# Side-chain changes in a minibinder against a DUF3828 protein

The target was a DUF3828 domain-containing protein from Enterobacteriaceae, possibly a single domain of it.

Target sequence: MRTFIAILFISLLSACSSHPEQAQKRVFDFYSYYLNVYANSTGKIKPDPEKMKDYVAQETLNQLSVISYIYEQEIVGSDYYTYAQDYAADWIPRLRVGDAKDYFGGKYVNVWLGCENNKTYQIGVYLIKEDGRWKIYRVKDITDNYEQYIFDTHAIEKAKQHAASIN

Its site combined aromatic and nonpolar residues (Tyr103, Phe104, Ile128, Tyr137, Tyr149, Phe151), charged ones (Glu59, Arg138, Glu147) and a polar stretch from Asp152 to His154.

Starting minibinder sequence: SERRRSRRFKNLSKKTLEFFQEQIEILAAQGMSAQDVFDRIEEMYFVDKAEHAGEEPAEDAADYDLIVTEDGEVTLEKV

Folding the sequences together gives this model.
């Protein structure tokens, strides 16, 4: 009788704990990877697409790709995942990632980046479960209270119209 | 000041549209800002798309734009 109860509790805990890697760890692993790629890139090395698909929501990746082909677009003015325009390799050892918090139906994780003149800045990373894993779908600059709204339909339509007018 | 935002929601069934409209009303009545209401509805749309990935659109599906109006209200407008 105790063995059945223990087995039942283990099964219930396993079902409850069969969640993917915790959102915090997924964010830390992504930024560790991404910052290393970015640090080694002189514009020549790009993130592995399969790695990006493992950590970033598909619709977000698709939308960033669409925007990247719009000539002179101003929707994404700095790197989407870091909000950095300049980057130094010494940011990697300073990466800090906070605890995951519930945010509506997903998770929110604070990330601290950079040491521009001994300053750090905070970005907010939002995750949703996709294909059984926590994946990044949205990133916001918390320090400057600024967001690159990659899904803003009117802004994208205007950017496409502008690009068409100069080609 | 309210940022004027828009996002196209593709292939929303009438049932899903009515659910999102109800949620907008509930969240606004709770005192959430237009920006937070917009963010919450976008998240619900992301979840809906992920849960229904690979499925055919419903027969009554249509496209709608989620917008923040000049009056600071969140609404869904048929495209």
């Amino acid at each position: 009788m105790r063995t059945f109860i223990a087995i039942l509790f283990i099964s219930l805990l396993s079902a409850c704990s069969s969640h993917p890697e915790q959102a915090q760890k997924r964010v830390f692993d992504f930024y560790s990877y991404y910052l290393n790629v970015y640090a080694n890139s002189t514009g020549k090395i790009k993130p592995d697409p399969e790695k990006m698909k493992d950590y970033v929501a598909q619709e977000t990746l698709n939308q960033l790709s669409v925007i990247s082909y719009i000539y002179e677009q101003e929707i994404v003015g700095s790197d989407y995942y870091t909000y950095a325009q300049d980057y130094a390799a010494d940011w990697i050892p300073r990466l800090r990632v906070g605890d995951a918090k519930d945010y509506f139906g997903g998770k929110y994780v604070n990330v601290w980046l950079g040491c521009e003149n001994n300053k750090t800045y905070q970005i907010g990373v939002y995750l949703i479960k996709e294909d059984g894993r926590w994946k990044i779908y949205r990133v916001k600059d918390i320090t400057d209270n600024y967001e690159q709204y990659i899904f803003d339909t009117h802004a994208i339509e205007k950017a496409k119209q502008h690009a068409a007018s100069i080609n | 000041s309210e940022r004027r935002r828009s996002r196209r929601f593709k292939n929303l069934s009438k049932k899903t549209l009515e659910f999102f409209q109800e949620q907008i009303e509930i969240l606004a009545a709770q005192g959430m800002s237009a920006q937070d209401v917009f963010d919450r509805i976008e998240e619900m749309y992301f979840v809906d798309k992920a849960e229904h990935a690979g499925e055919e659109p419903a027969e009554d599906a249509a496209d709608y734009d989620l917008i923040v109006t000049e009056d600071g209200e969140v609404t869904l407008e048929k495209v």

This 79-residue binder met the site mainly through its first strand and second helix. Each step below altered the running best and was compared with it. All structures and outcomes were computed, not measured, and may be mistaken.

## Step 1: Position 43

Alanine went in place of the binder's Glu43, a second-helix residue that touched target Phe104 and Tyr137 and hydrogen-bonded to the Gly106 backbone. The change was predicted to be highly beneficial and was carried forward. Ala43 rested against target Tyr103, and binder Met44 reached Phe104. A small side chain probably fitted better here and avoided partly burying a charge.

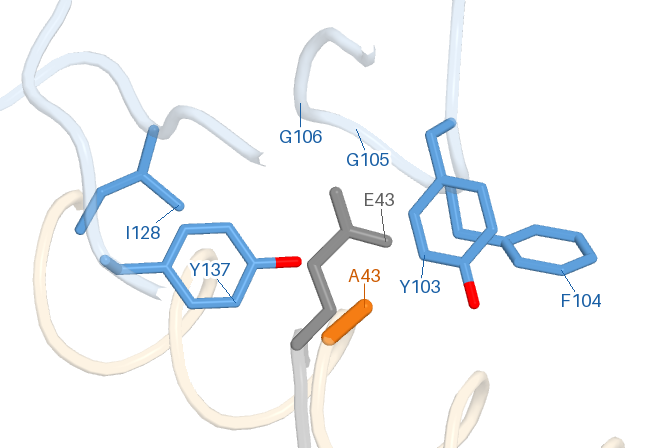
Alanine (new, orange) in place of Glu43 (old, gray), with target residues including Tyr103, Phe104 and Tyr137 in blue. Throughout, dashed lines are the polar contacts of just the one model drawn; only those that persist from model to model count as bonds in the text.

## Step 2: Positions 39 and 43

The second helix received phenylalanine in place of Asp39, which formed a salt bridge with target Arg138, and isoleucine in place of Ala43, which touched Tyr103. This variant was expected to be a much weaker binder and was dropped. Both new residues made contacts, but the salt bridge vanished, the binder shifted, and its Met44 and Val47 lost contacts. Crowding, the lost charge or both could have been responsible.

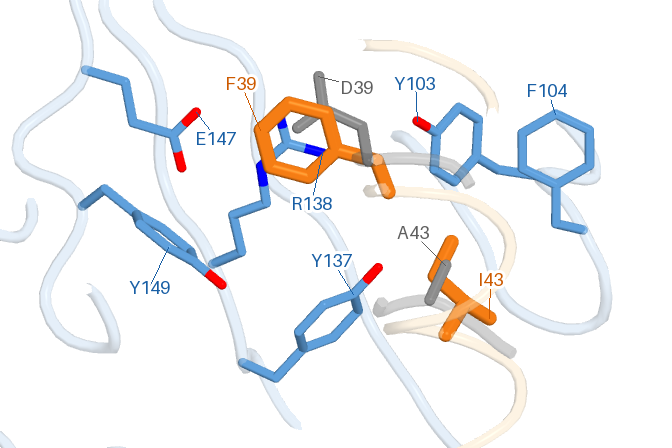
Phenylalanine in place of Asp39 and isoleucine in place of Ala43, near target Phe104, Tyr137 and Arg138.

## Step 3: Position 6

In the first strand, alanine was tried in place of Ser6, which hydrogen-bonded to target Thr153 and His154. The predicted effect was neutral, so serine stayed. Ala6 kept the bond between its backbone and that of Thr153, suggesting the hydroxyl was dispensable.

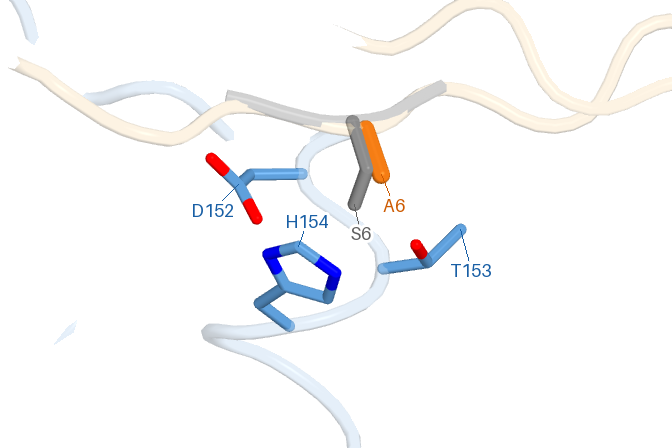
Alanine in place of Ser6, beside target Asp152, Thr153 and His154.

## Step 4: Position 35

This step put valine in place of Gln35, a second-helix residue that grazed target Tyr149. Predicted to be deleterious, it was discarded. Val35 had no lasting target contact, and new polar contacts elsewhere did not explain the decline. Valine's poor suitability for helices may have contributed.

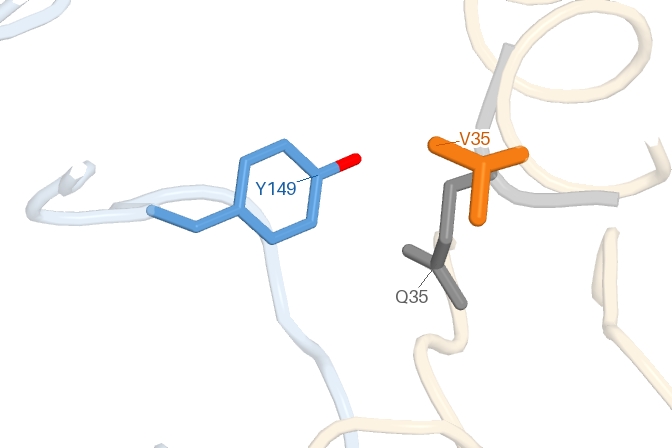
Valine in place of Gln35, near target Tyr149.

## Step 5: Positions 5 and 50

Alanine in place of the first strand's Arg5, which lay against target Tyr149, came with valine in place of the second helix's Ala50, which brushed Ile128 and Lys129. The pair was predicted to be harmful and was not kept. Ala5 only skimmed target Asp152, while Val50 pressed on Ile128 and Glu130. The cost might have come from losing Tyr149 or from setting a nonpolar group against a carboxylate.

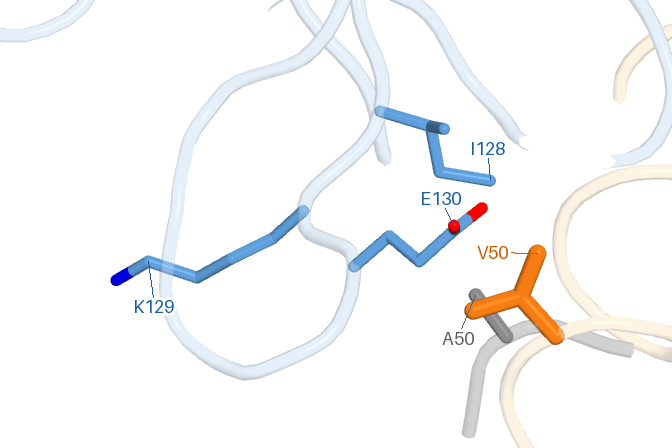
Valine in place of Ala50, with target Ile128, Lys129 and Glu130.

## Step 6: Position 40

Alanine was introduced in place of Arg40, which leaned from the second helix onto target Phe104. The result was expected to be a stronger binder and became the running best. Ala40 still touched Phe104, now joined by binder Met32. Removing a long, charged side chain plausibly let the ring settle among nonpolar neighbors.

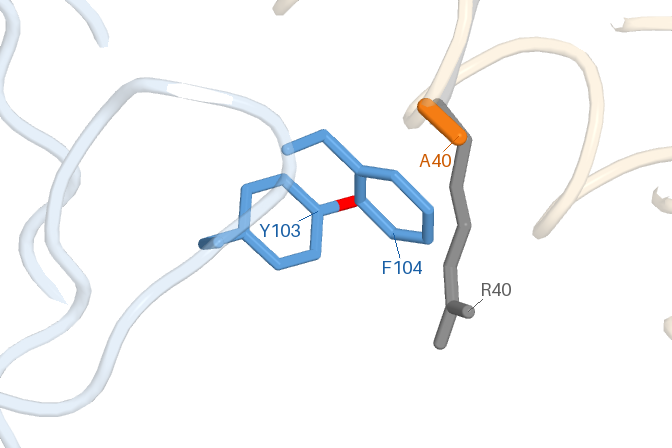
Alanine in place of Arg40, beside target Tyr103 and Phe104.

## Step 7: Positions 45 and 50

The second helix took histidine in place of Tyr45, which grazed target Glu59, and glycine in place of Ala50, marginally in contact with Ile128 and Lys129. Together they were predicted to be harmless, but were not retained. Neither new residue held a target contact, so both positions appeared peripheral.

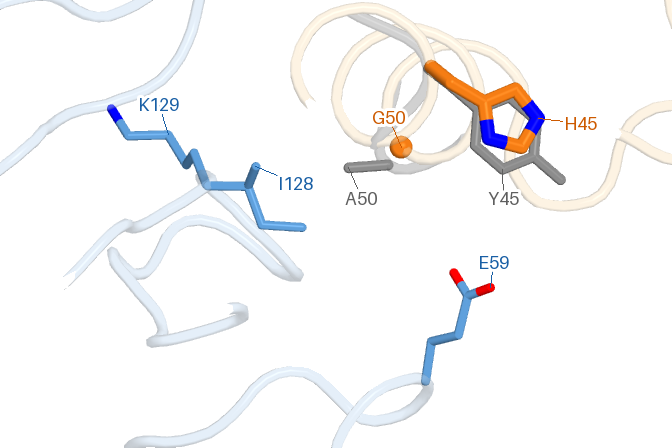
Histidine in place of Tyr45 and glycine in place of Ala50, near target Glu59, Ile128 and Lys129.

## Step 8: Position 46

Methionine was tested in place of the second helix's Phe46, which nestled among target Glu59, Ile128, Tyr137 and Phe151. This was predicted to be neutral, and phenylalanine remained. Met46 kept those partners except Phe151, so a flexible hydrophobic chain could apparently stand in for the ring.

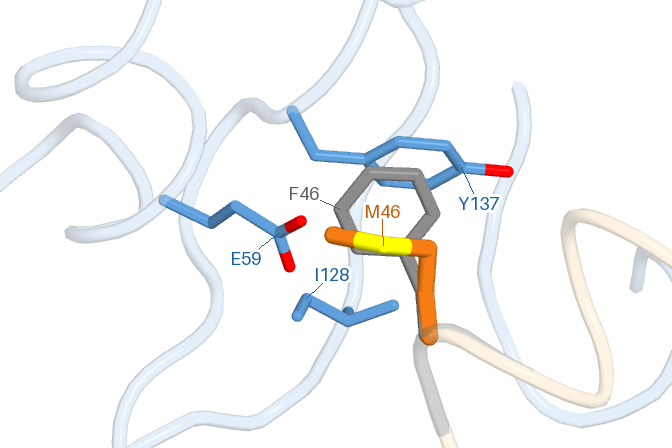
Methionine in place of Phe46, with the old binder overlaid on the new pose, near target Glu59, Ile128 and Tyr137.

## Step 9: Position 39

Next came leucine in place of Asp39, the salt-bridge partner of target Arg138. With the change predicted to be harmless, the running best stood. Leu39 still lay against Arg138, and its packing may have compensated for the lost ion pair. This suggested that losing the charge alone did not explain step 2.

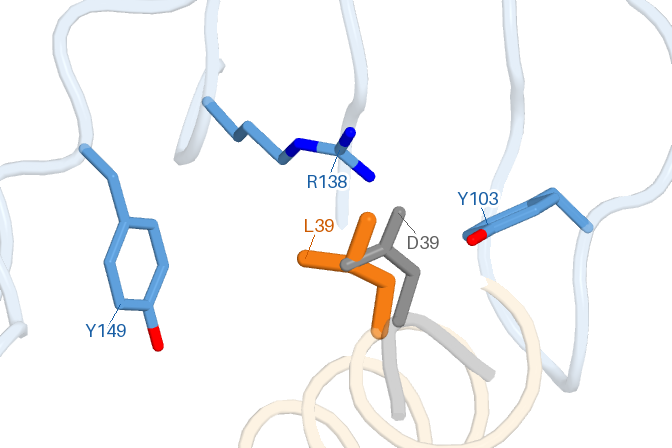
Leucine in place of Asp39, with target Tyr103, Arg138 and Tyr149.

## Step 10: Positions 5 and 39

Leucine in place of Asp39, beside target Arg138, was combined with glycine in place of Arg5, which by now touched target Tyr149, paired with Glu147 and sat near the like-charged Arg138. The combination was predicted to be neutral and was set aside. Leu39 again met Arg138, while Gly5 merely brushed target Asp152. Arg5's attractions and repulsion may have roughly cancelled.

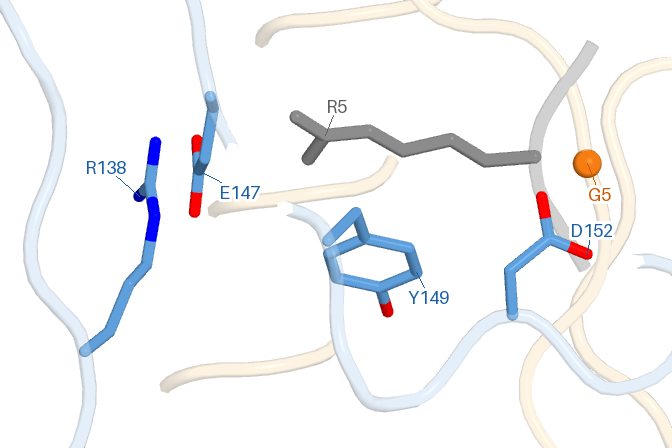
Glycine in place of Arg5, near target Arg138, Glu147, Tyr149 and Asp152.

## Step 11: Positions 5 and 42

Asparagine went in place of Arg5, neighbor to target Glu147 and Tyr149, and lysine in place of the second helix's Glu42, which hydrogen-bonded to Tyr149. A weaker binder was expected, and neither change survived. Asn5 hardly reached target Asp152, and Lys42 brought positive charge close to Arg138. Since Arg5 had been expendable in step 10, the charge reversal was the likelier cause, though it was not tested alone.

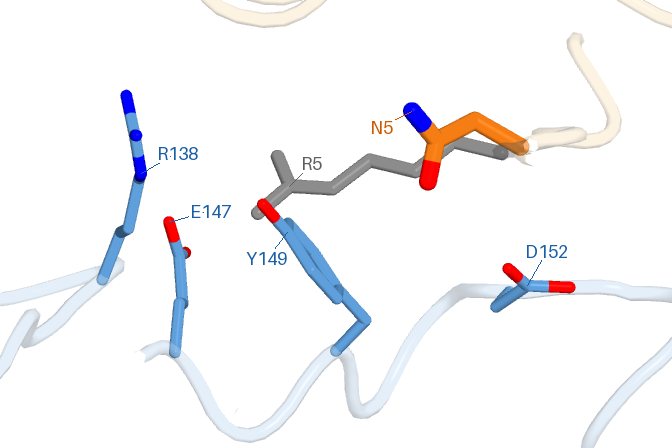
Asparagine in place of Arg5, near target Arg138, Glu147, Tyr149 and Asp152.

## Step 12: Position 6

Leucine was tried in place of Ser6, whose backbone bonded to that of target Thr153. It was predicted to be harmless and was not adopted. Leu6 preserved the bond and added packing against Thr153. As with alanine, the backbone seemed to matter more than the side chain.

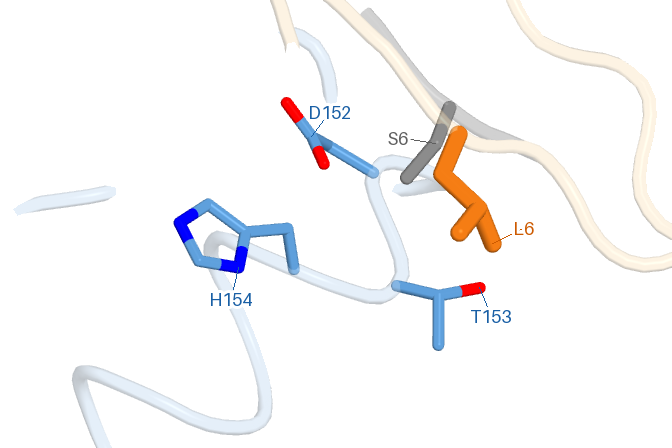
Leucine in place of Ser6, beside target Asp152, Thr153 and His154.

## Step 13: Position 38

This variant had leucine in place of the second helix's Phe38, which rested on target Tyr149. The predicted effect was neutral, leaving the running best unchanged. Leu38 made no persistent contact, and binder Glu42 lost its hydrogen bond to Tyr149, so neither interaction looked essential.

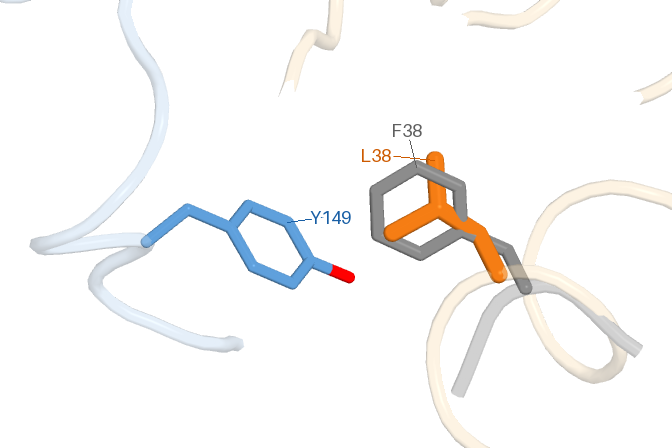
Leucine in place of Phe38, near target Tyr149.

## Step 14: Positions 5 and 43

Tyrosine went in place of both Arg5, which contacted target Glu147 and Tyr149, and Ala43, which touched Tyr103. The pair was predicted to be strongly deleterious and was rejected. Tyr5 lay against target Tyr149 and Asp152, while Tyr43 reached Phe104, Gly105, Gly106, Ile128 and Tyr137. Yet the binder moved and its Met44 left Phe104, as in step 2. Bulk at position 43 was the shared suspect, although neither step isolated it.

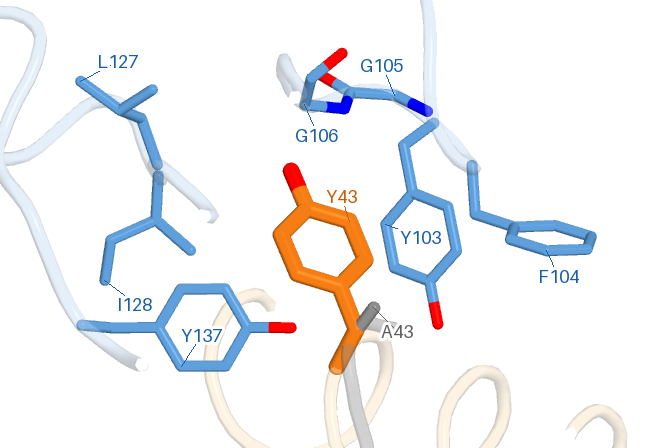
Tyrosine in place of Ala43, among target Tyr103, Phe104, Gly105, Gly106, Ile128 and Tyr137.

## Step 15: Positions 3 and 7

Isoleucine was put in place of both Arg3, a loop residue by then lacking a stable target contact, and the first strand's Arg7, which paired with target Glu59 and touched Phe151. These changes were predicted to be helpful and entered the running best. Ile3 settled against target His154, and Ile7 kept Phe151 without the salt bridge. Added nonpolar packing may explain the gain, but neither change could be credited separately.

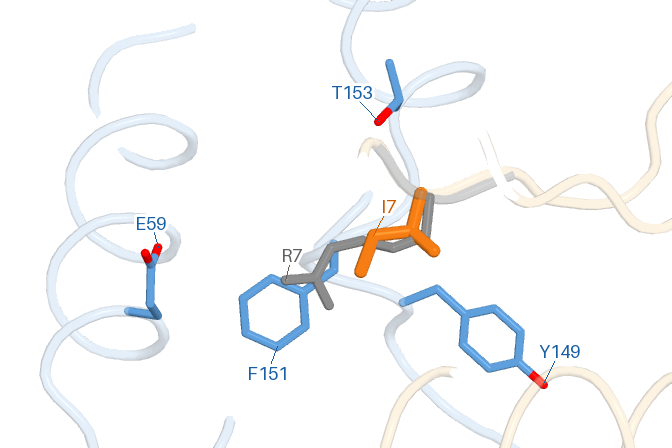
Isoleucine in place of Arg7, with target Glu59, Tyr149, Phe151 and Thr153.

## Step 16: Position 32

A binder loop received leucine in place of Met32, which lay against target Phe104. This was predicted to be neutral, so methionine stayed. Leu32 scarcely reached the ring, suggesting that this contact contributed little by itself.

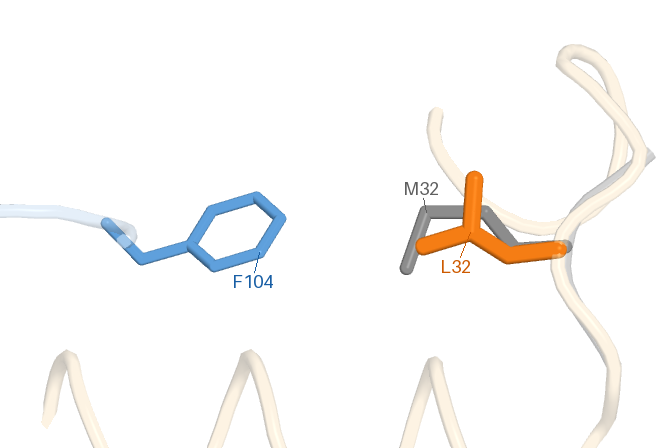
Leucine in place of Met32, near target Phe104.

## Step 17: Positions 7 and 54

Glutamine in place of Ile7, which touched target Phe151, accompanied aspartate in place of Gly54, a binder loop residue with no regular target partner. The pair, predicted to be harmless, was not carried forward. Gln7 still met Phe151 and Asp54 stayed unengaged, so position 7 apparently did not require a hydrophobic residue.

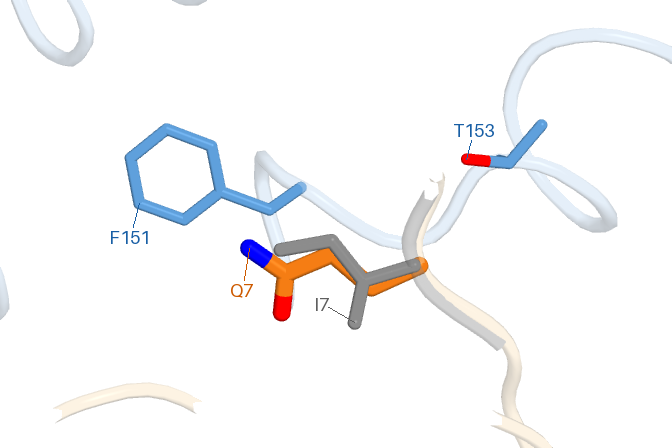
Glutamine in place of Ile7, beside target Phe151 and Thr153.

## Step 18: Positions 7 and 8

The first strand took valine in place of Ile7, against target Phe151, and lysine in place of Arg8, whose backbone hydrogen-bonded to Thr153. The predicted outcome was neutral, and the running best held. Val7 retained Phe151, while Lys8 only grazed Thr153. New hydrogen bonds from binder Ser6 to Thr153 perhaps made up the difference.

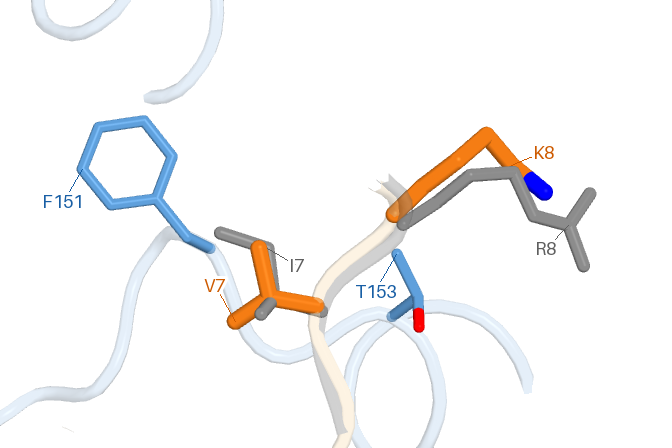
Valine in place of Ile7 and lysine in place of Arg8, beside target Phe151 and Thr153.

## The overall best design

The best design carried isoleucine in place of Arg3 and Arg7, and alanine in place of Arg40 and Glu43. It was expected to be a much stronger binder than the start, with a confidently modelled interface.

Final sequence: SEIRRSIRFKNLSKKTLEFFQEQIEILAAQGMSAQDVFDAIEAMYFVDKAEHAGEEPAEDAADYDLIVTEDGEVTLEKV

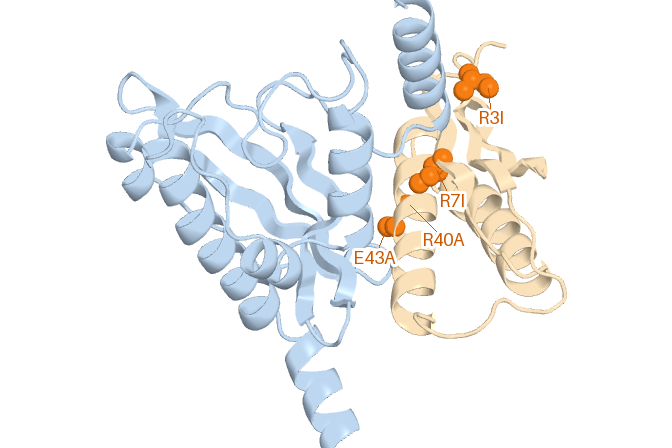
The whole final complex, with the target pale blue, the binder pale orange and side chains that differ from the start as orange spheres.

## What this target wants from a binder

The predictions favored a compact, nonpolar helix face against target Tyr103 and Phe104, with alanine at binder position 40 and especially 43. Binder Leu27, Met32 and Met44 completed the surroundings of Phe104. Position 46 suited a large hydrophobic residue, phenylalanine or methionine, against target Ile128 and Tyr137. Beside target Arg138, position 39 accepted aspartate or leucine.

Along the binder's first strand, the favored designs kept a backbone hydrogen bond from position 6 to target Thr153, and serine, alanine or leucine served equally there. Isoleucines at positions 3 and 7, against target His154 and Phe151, were jointly preferred to arginines, though position 7 also tolerated glutamine or valine.

The predictions argued against valine at binder position 35 and, less certainly because they came in paired changes, lysine at 42 and valine at 50. Above all, they disfavored designs with a larger side chain at position 43, even when it touched more of the target.